Side-chain preferences of a nanobody against competence damage-inducible protein A

The site on competence damage-inducible protein A from Entomoplasmatales is largely helical, and it mixes leucines and isoleucines with lysines and glutamates. A binder must cover the nonpolar side chains closely while leaving the charged ones either paired or in water. The binder here is a 125-residue nanobody. All structures and binding outcomes are in silico predictions, drawn from a model's assessment of the interface rather than from measurement.

Target sequence: MVDTGNSTERGLCKILYFLIDCGEQMKILATEVLTILHEQNLKISACESFTGGMFSNKLTNIPGSSKVFVGSFISYSETMKKNIVKVSKRVIKKYGVISQECAEEMVLKTQKLLKSHLTISFTGNAGPTSLENKNVGTAYISILFLGRLESFKFEMKTEDRYKFKIGAVNFAFKEILNLIKK

Starting nanobody: QVQLQESGGGTVQPGGSLKLSCSAAPEPGVTILLMGWFRQAPGQEREFVAGILWQIRNTYYADSVKGRFTISRDNAMNAVYLQMNSVKAEDTAVYYCAALVSDRNKPPGEYDVYWGQGTQVTVSS

The two are predicted to dock like this:
């Protein structure tokens, strides 16, 4: 009754207070992802690189995430991608680590290892490095969900590494929701 | 898109108990993400009391009610309950049920909040 119309944003803030600070949309996105996957008895994992664990961190900030989140690799170096995740050396040689092909291998190998139903990968260049100006602000993200592989190119012109990581993670949550809400 | 129907309010003596109920009737394609209870005493802002993540079932409480109040849900009936034990004069307020929901027909990141009409709880000796 009170706040049922013109105060939707104030109502949203009040409800979200017991989870986190008002206005942080990413926590709602993470909660929605976890809720839907839990409802379907499905698990999620990740293979991160430039995001440094940020995606996994945002998920685990939601209490009860362990019921849905299996875990992740932080495959930051090329050596980690080749030797632990087992991304093909040929793929890395031919396409590089900042590529759709590498992102796809990361998600395929990670899902096989961790046995989740939805797996997401991140690889890209958050800058600011003069040695890699060509690919600064570019990320490749892949999602493997119940046999369906979807790949995305994420770009953001920014000098701020943190903003780029946050943008990529926010984009990833939205694309996961696009897949699982169908 | 979600109808919330509250019950259970009334007058209770200090130290007594009362159970509030709220049933939710979401339309097809609407997912309840969390439900909770808020309260508002005369002249004060509406404040959080207790909440539950719907599917994950983790529960949360305001410090003022920890150990005295318990929030729970019913799987079969889409209902949330607030068991109020050891009530105090300070617990006198209108109690509102609330639900945060998503809708399959809306873009990711768009959420809605629905409120019940409120139910009065009066703690008096």
């Amino acid at each position: 009754m009170v706040d049922t119309g013109n105060s939707t944003e104030r109502g949203l803030c009040k409800i979200l207070y017991f989870l986190i600070d008002c206005g942080e949309q990413m926590k709602i996105l993470a909660t929605e992802v976890l809720t839907i996957l839990h409802e379907q008895n499905l698990k999620i994992s990740a293979c991160e690189s430039f995001t440094g664990g940020m995606f996994s961190n945002k998920l685990t900030n939601i209490p009860g995430s362990s019921k849905v989140f299996v875990g992740s690799f932080i495959s930051y170096s090329e050596t980690m991608k080749k030797n632990i995740v087992k991304v093909s050396k040929r793929v890395i040689k031919k396409y590089g680590v900042i590529s759709q092909e590498c992102a796809e291998e990361m998600v395929l190998k990670t899902q096989k290892l961790l046995k989740s139903h939805l797996t997401i990968s991140f690889t890209g260049n958050a800058g600011p490095t003069s040695l890699e100006n060509k690919n600064v602000g570019t990320a490749y993200i892949s999602i493997l969900f119940l046999g369906r592989l979807e790949s995305f190119k994420f770009e953001m012109k920014t000098e701020d590494r943190y903003k780029f990581k946050i943008g990529a993670v926010n984009f990833a949550f939205k694309e996961i929701l696009n897949l699982i809400k169908k | 898109q979600v109808q919330l129907q509250e019950s259970g309010g009334g007058t209770v003596q200090p130290g007594g108990s009362l159970k509030l109920s709220c049933s939710a009737a979401p339309e097809p394609g609407v997912t309840i993400l969390l439900m909770g209870w808020f309260r508002q005493a005369p002249g004060q802002e509406r404040e959080f009391v207790a909440g539950i993540l719907w599917q994950i079932r983790n529960t949360y409480y305001a410090d003022s009610v920890k150990g005295r109040f318990t929030i729970s849900r019913d799987n079969a009936m889409n209902a949330v309950y607030l068991q109020m034990n050891s009530v105090k004069a300070e617990d006198t307020a209108v109690y509102y049920c609330a639900a945060l929901v998503s809708d399959r027909n809306k873009p990711p990141g768009e959420y809605d909040v629905y409120w019940g009409q409120g139910t009065q709880v009066t703690v008096s000796s």

Numbering runs sequentially along each chain and follows no antibody scheme. Every mutation is in the nanobody, and each step is made on and compared with the incumbent, the best design up to that point.

Step 1 changes L to Q at position 53 in CDR2 and Y to E at position 111 in CDR3. For binding to the target, the pair is predicted to be very harmful. In the incumbent, L53 only grazes target T31, I62 and P63, whereas Y111 lies against target I28, L29 and E32 and hydrogen-bonds to E32. The variant cannot be placed reliably. Trading an aromatic ring for a negative charge beside E32 is a plausible cause, although the two mutations are not separated.

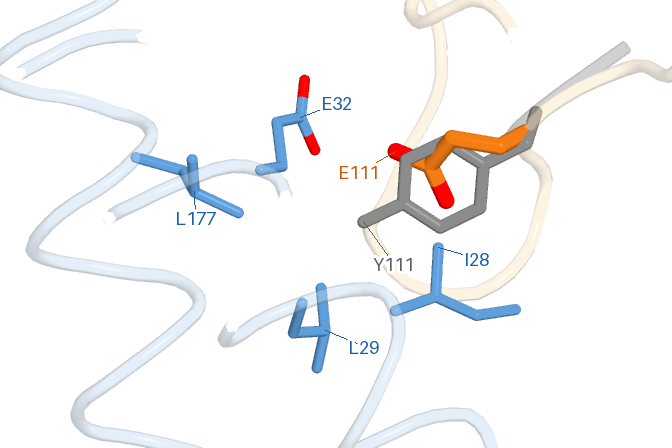
Y to E at position 111, laid onto the earlier pose near target I28, L29 and E32, with the old side chain gray, the new one orange and target residues blue. These views use one predicted model apiece and draw its polar contacts as dashes; the text follows the consensus of the predictions, so the two can differ.

Step 2 changes P to L at position 108 in CDR3. Adding this mutation should make binding weaker. The proline rests against target K174, L177 and N178, and with leucine the model finds no dependable binding mode. Both residues are nonpolar, so the loss probably reflects the proline ring's compact shape or its restraint of the loop backbone.

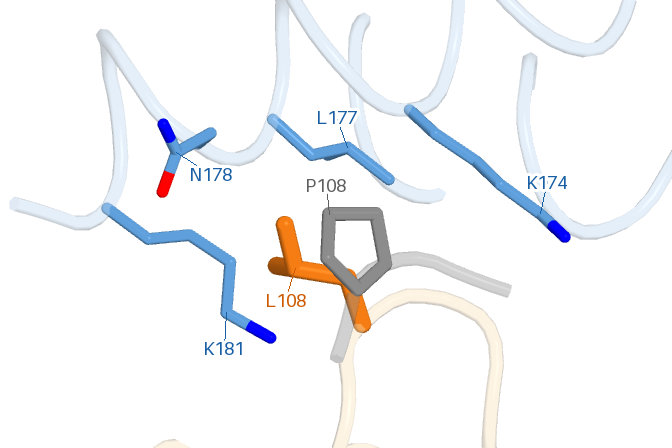
P to L at position 108, with target K174, L177, N178 and K181.

Step 3 combines N to R at position 58 in CDR2 with A to P at 99 and Y to R at 111 in CDR3. Binding is expected to fall far below that of the incumbent. N58 originally touches target P63, A99 has no lasting contact, and the variant's placement is uncertain. Arginine could in principle pair with target E32, but it may cover I28 and L29 less well than tyrosine does. A proline at 99 could also distort the base of the loop.

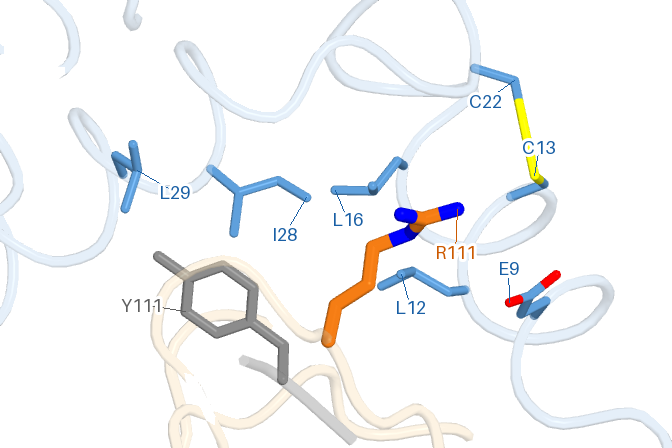
Y to R at position 111, laid onto the earlier pose near target L12, L16, I28 and L29.

Step 4 alters CDR3 with A to M at position 99, L to V at 100, P to K at 108 and V to M at 113. Relative to the incumbent, these make the predicted interaction much weaker. The original L100 covers target I28 and V113 covers target L12 and I15, but no trustworthy complex emerges for the variant. Several nonpolar contacts are resized at once, and the lysine may be repelled by target K174, so no single cause can be assigned.

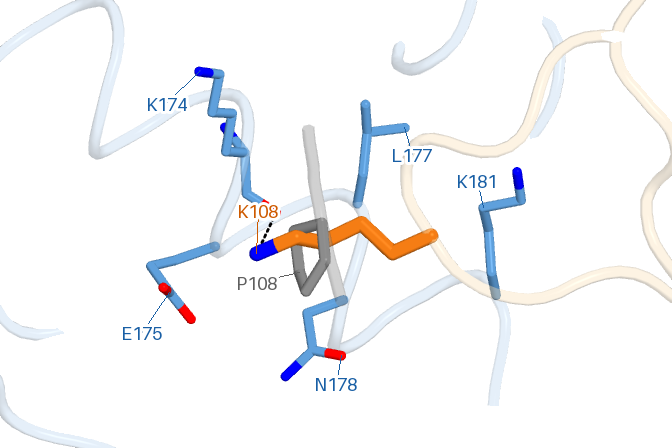
P to K at position 108, with target K174, L177, N178 and K181.

Step 5 introduces L to M at position 34 in CDR1, I to Q at 56 in CDR2 and G to T at 109 in CDR3. The prediction is a much worse binder. In the incumbent, nanobody L34 meets target L19, and the G109 backbone hydrogen-bonds to target Q25. I56 nestles against target L34, G64 and K67, with a backbone hydrogen bond to K67. The variant has no well-defined position. Glutamine may be too polar for that niche, and threonine may disfavor a backbone shape that glycine allows.

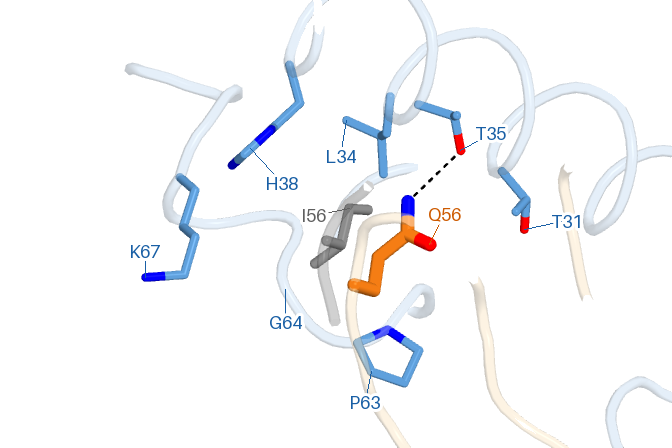
I to Q at position 56, with target L34, H38, G64 and K67.

Step 6 changes L to I at position 34 and N to G at 58. When these are applied, the modelled association should strengthen, and the variant becomes the incumbent. I34 keeps the contact with target L19, while G58 largely gives up the one with target P63. Elsewhere, nanobody L53 settles onto P63, I56 reaches target H38, and the K106 backbone bonds to target K181. Glycine may let CDR2 seat more closely, though the isoleucine could equally contribute.

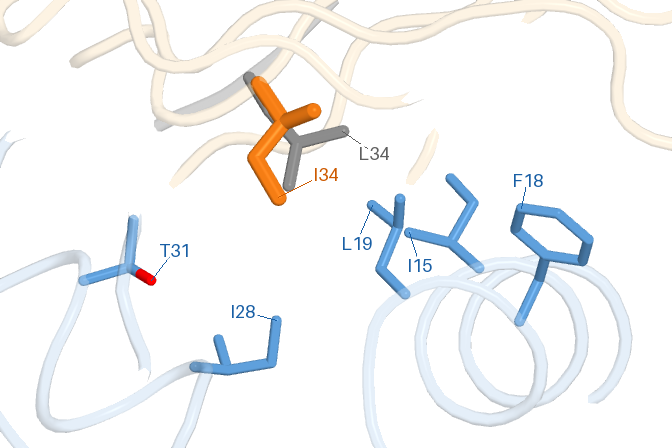
L to I at position 34, with target I15, F18, L19 and I28.

Step 7 places W at positions 104, 108 and 113, replacing R, P and V, and changes Y to S at 114. The set is predicted to be severely detrimental to binding. Beforehand, R104 brushes target K181 and K182, P108 holds its patch around target L177, V113 meets target G11, L12 and I15, and Y114 has no consistent partner. The model cannot settle on a complex afterward. Tryptophans probably crowd the sites that proline and valine fill.

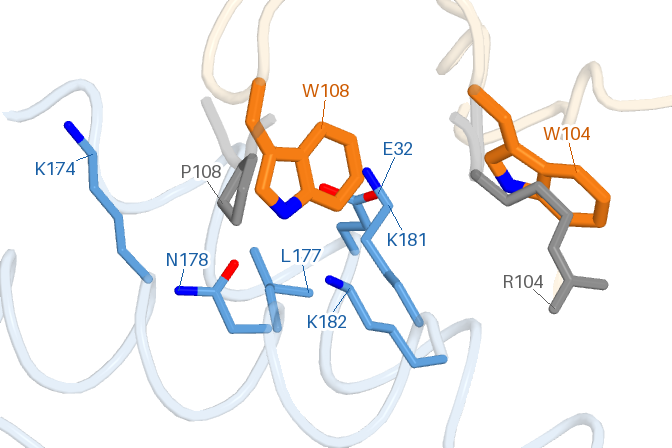
P to W at position 108 and R to W at 104, laid onto the earlier pose near target K174, L177, N178, K181 and K182.

Step 8 combines L to G at position 53, I to V at 56 and Y to F at 60 in CDR2 with K to Y at 106 in CDR3. Adding them should weaken binding. G53 loses target P63, and F60 loses target L19 and P63. V56 touches only target I62, giving up L34, H38, G64 and the bond to K67. Y106 keeps the backbone bond to target K181, which needs no particular side chain. The nanobody shifts and forms hydrogen bonds from R57 to target P63 and from S102 to target K181, but these apparently do not offset the lost packing.

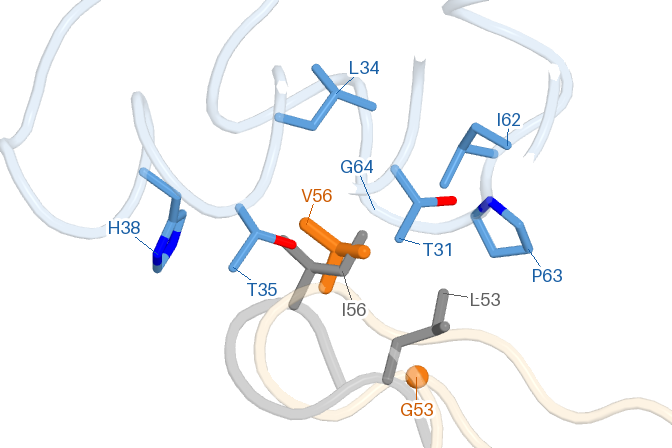
I to V at position 56 and L to G at 53, with target L34, H38, I62, P63 and G64.

Step 9 changes I to L at position 56. Binding is expected to increase relative to the incumbent, and the leucine is carried forward. It keeps the same partners, target L34, H38 and G64, along with the backbone bond to K67. Its neighbor Q55 gains a hydrogen bond to H38. Leucine has the same volume as isoleucine but branches farther from the backbone, which suggests a gain in shape fit.

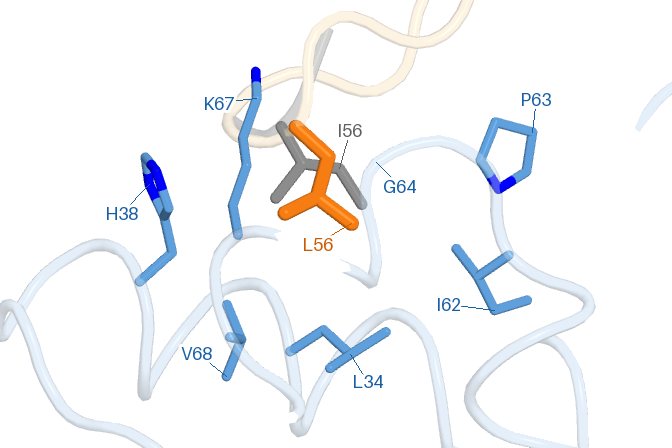
I to L at position 56, with target L34, H38, G64 and K67.

Step 10 introduces L to F at position 56, P to K at 108 and Y to G at 114. Together they make the predicted interaction far weaker than the incumbent's. F56 spreads onto target T35, K67 and V68 as well as leucine's partners, but loses the backbone bond to K67. K108 leaves target K174 and scarcely reaches L177 and N178, while position 114 makes no steady contact either way. Nanobody Y111 gains packing on target L29 as S102 loses it on E32. The ring's wider reach does not rescue the variant, and losing the proline, unfavorable on its own earlier, is a likely contributor.

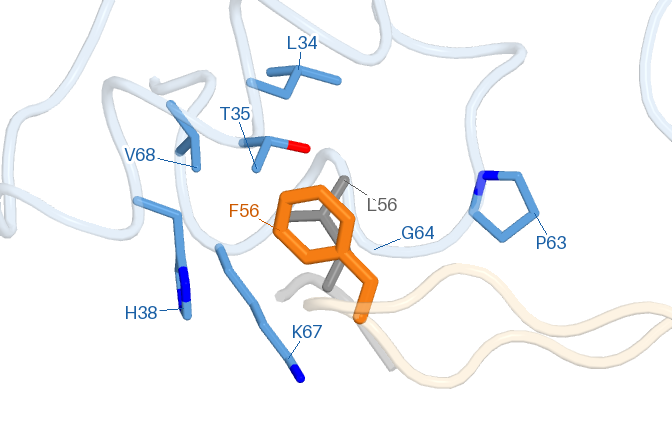
L to F at position 56, with target L34, T35, H38, G64, K67 and V68.

Step 11 changes L to V at position 56. The model predicts a far poorer binder. Valine still touches target L34 and G64 but loses H38 and the backbone bond to K67, and the bond from nanobody Q55 to H38 also disappears. Since this mutation stands alone, it suggests that a side chain one carbon shorter cannot span the niche and hold the neighboring hydrogen bonds in place.

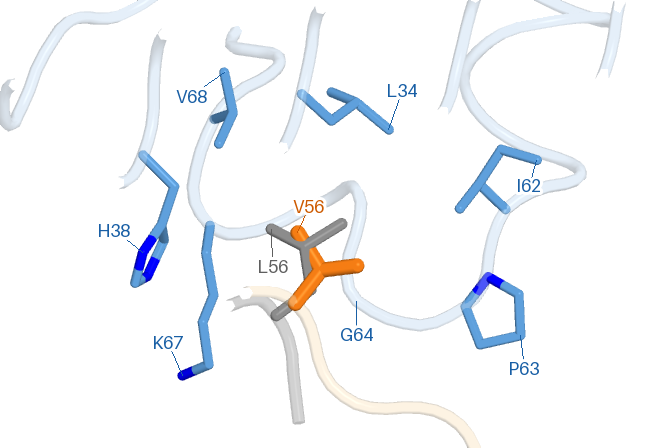
L to V at position 56, with target L34, H38, G64 and K67.

Step 12 combines G to R at position 51 and Q to A at 55 in CDR2 with D to A at 112 in CDR3. With these applied, the modelled association should strengthen, and all three pass into the incumbent. Where glycine made no steady contact, R51 lies along target L19 and hydrogen-bonds to its backbone, a role suited to arginine's long stem and polar tip. A55 keeps target T35 but gives up H38 and E39, and position 112 stays clear of the target. The nanobody shifts, with F38 leaving target I15 and Y60 leaving target L19 and P63. The new arginine contact is the most visible explanation, but it is not tested alone.

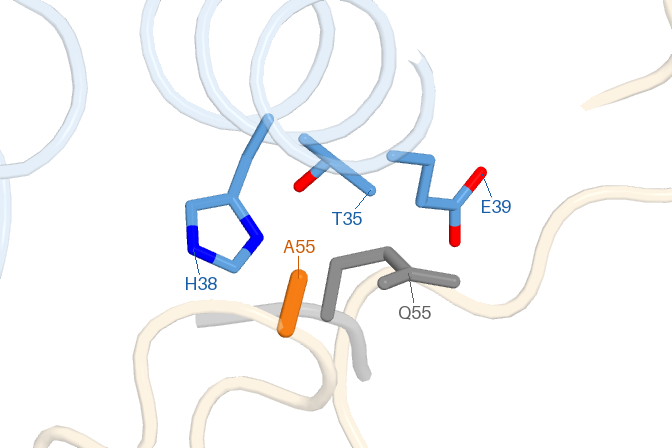
Q to A at position 55, with target T35, H38 and E39.

Step 13 changes L to I at position 53. For binding to the target, this is predicted to be essentially inconsequential, and the incumbent stands. Packing moves from target P63 to the adjacent I62, apparently exchanging one nonpolar contact for a comparable one.

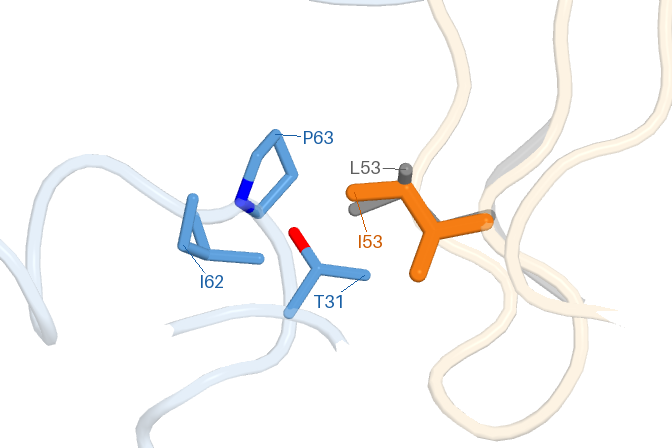
L to I at position 53, with target T31, I62 and P63.

Step 14 changes E to D at position 110 in CDR3. This should leave binding about the same, and it is not retained. Neither acid engages the target steadily, and the charge is conserved. Nanobody Y111 picks up target L29 without evident benefit.

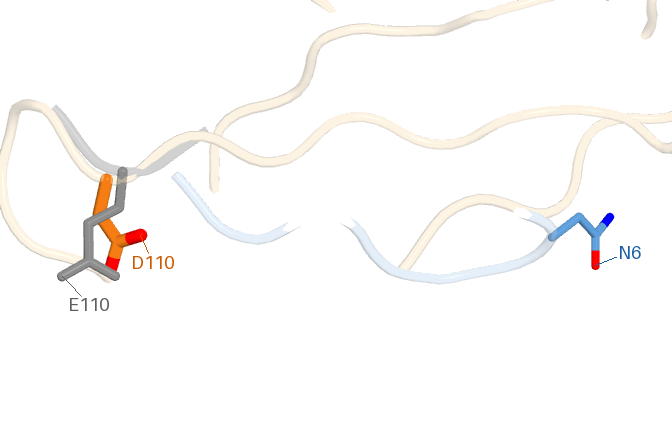
E to D at position 110, with target N6.

Step 15 changes V to I at position 30 in CDR1, together with L to I at 53, W to L at 54 and R to G at 57 in CDR2. Binding is expected to increase, and this variant takes over as the incumbent. Positions 30, 54 and 57 have no steady target contact before or after, and I53 exchanges packing on target P63 for glancing contact with T31, I62 and P63. Framework R73 also comes near target K67, a normally unfavorable pairing of like charges. The contacts do not explain the gain. Because I53 alone was neutral, the other mutations probably matter, perhaps through loop shape.

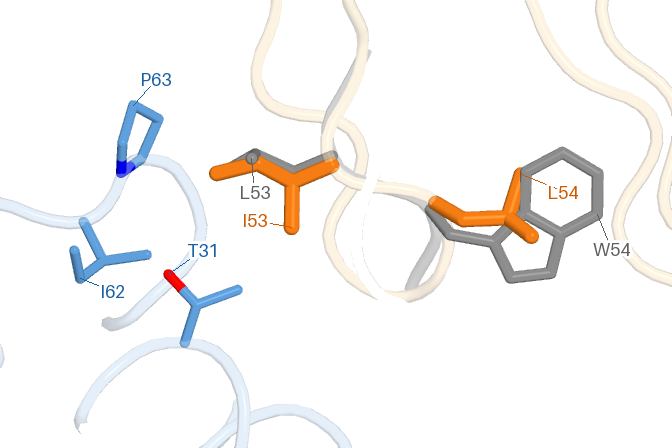
L to I at position 53 and W to L at 54, with target T31, I62 and P63.

Step 16 introduces A to S at position 55, G to I at 58, R to Q at 104 and Y to L at 114. Relative to the incumbent, they make the predicted interaction weaker. S55 adds hydrogen bonds to target H38 and E39, I58 presses on target P63 and G64, and R73 moves away from target K67. In CDR3, however, Q104 loosens from target K181, and L114 trades packing on target T4 for a faint touch on M1. S102 also loses its packing on target E32, and K106 its backbone bond to K181. The CDR3 losses may outweigh the CDR2 additions, or isoleucine may remove useful flexibility at 58.

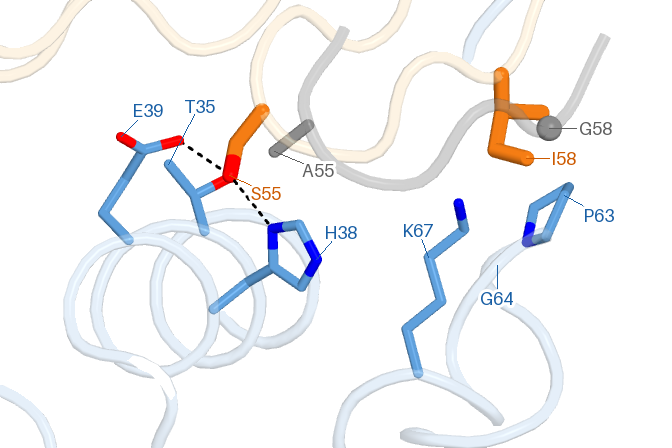
A to S at position 55 and G to I at 58, with target T35, H38, E39, P63 and G64.

The best design overall is that of step 15, which accumulates the mutations of steps 6, 9, 12 and 15. It is predicted to bind far better than the starting nanobody, and its interface is modelled with confidence.

Final nanobody: QVQLQESGGGTVQPGGSLKLSCSAAPEPGITILIMGWFRQAPGQEREFVARIILALGGTYYADSVKGRFTISRDNAMNAVYLQMNSVKAEDTAVYYCAALVSDRNKPPGEYAVYWGQGTQVTVSS

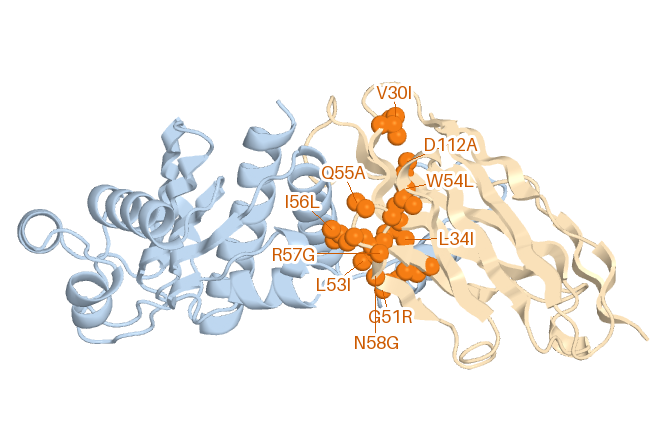
The whole final complex, with the target pale blue, the nanobody pale orange and side chains that differ from the start shown as orange spheres.

The predictions favor closely fitted nonpolar side chains, supported by hydrogen bonds that often involve the backbone. The clearest preferences, each tested by single mutation, are leucine at nanobody position 56, against target L34, H38 and G64, and proline at 108, against target K174, L177 and N178. Evidence from combined mutations supports keeping Y111 over target I28, L29 and E32, and aliphatic residues at 100 and 113 against target I28 and L12. The favored design also covers target L19 with I34 and R51, and has small residues at 55 and 58. Its S102 bond to target E32, its D103 and K106 backbone bonds to target K181, and its framework contacts with target K14, I15 and F18 complete the core of the modelled interface.

The predictions argue against shortening the side chain at 56 or replacing P108. Less directly, they disfavor a charge at 111, a polar or aromatic residue at 56, and bulky additions to CDR3. Conservative swaps at 53 and 110 appear tolerated, and extra CDR2 contacts bring no predicted benefit in variants that also loosen CDR3.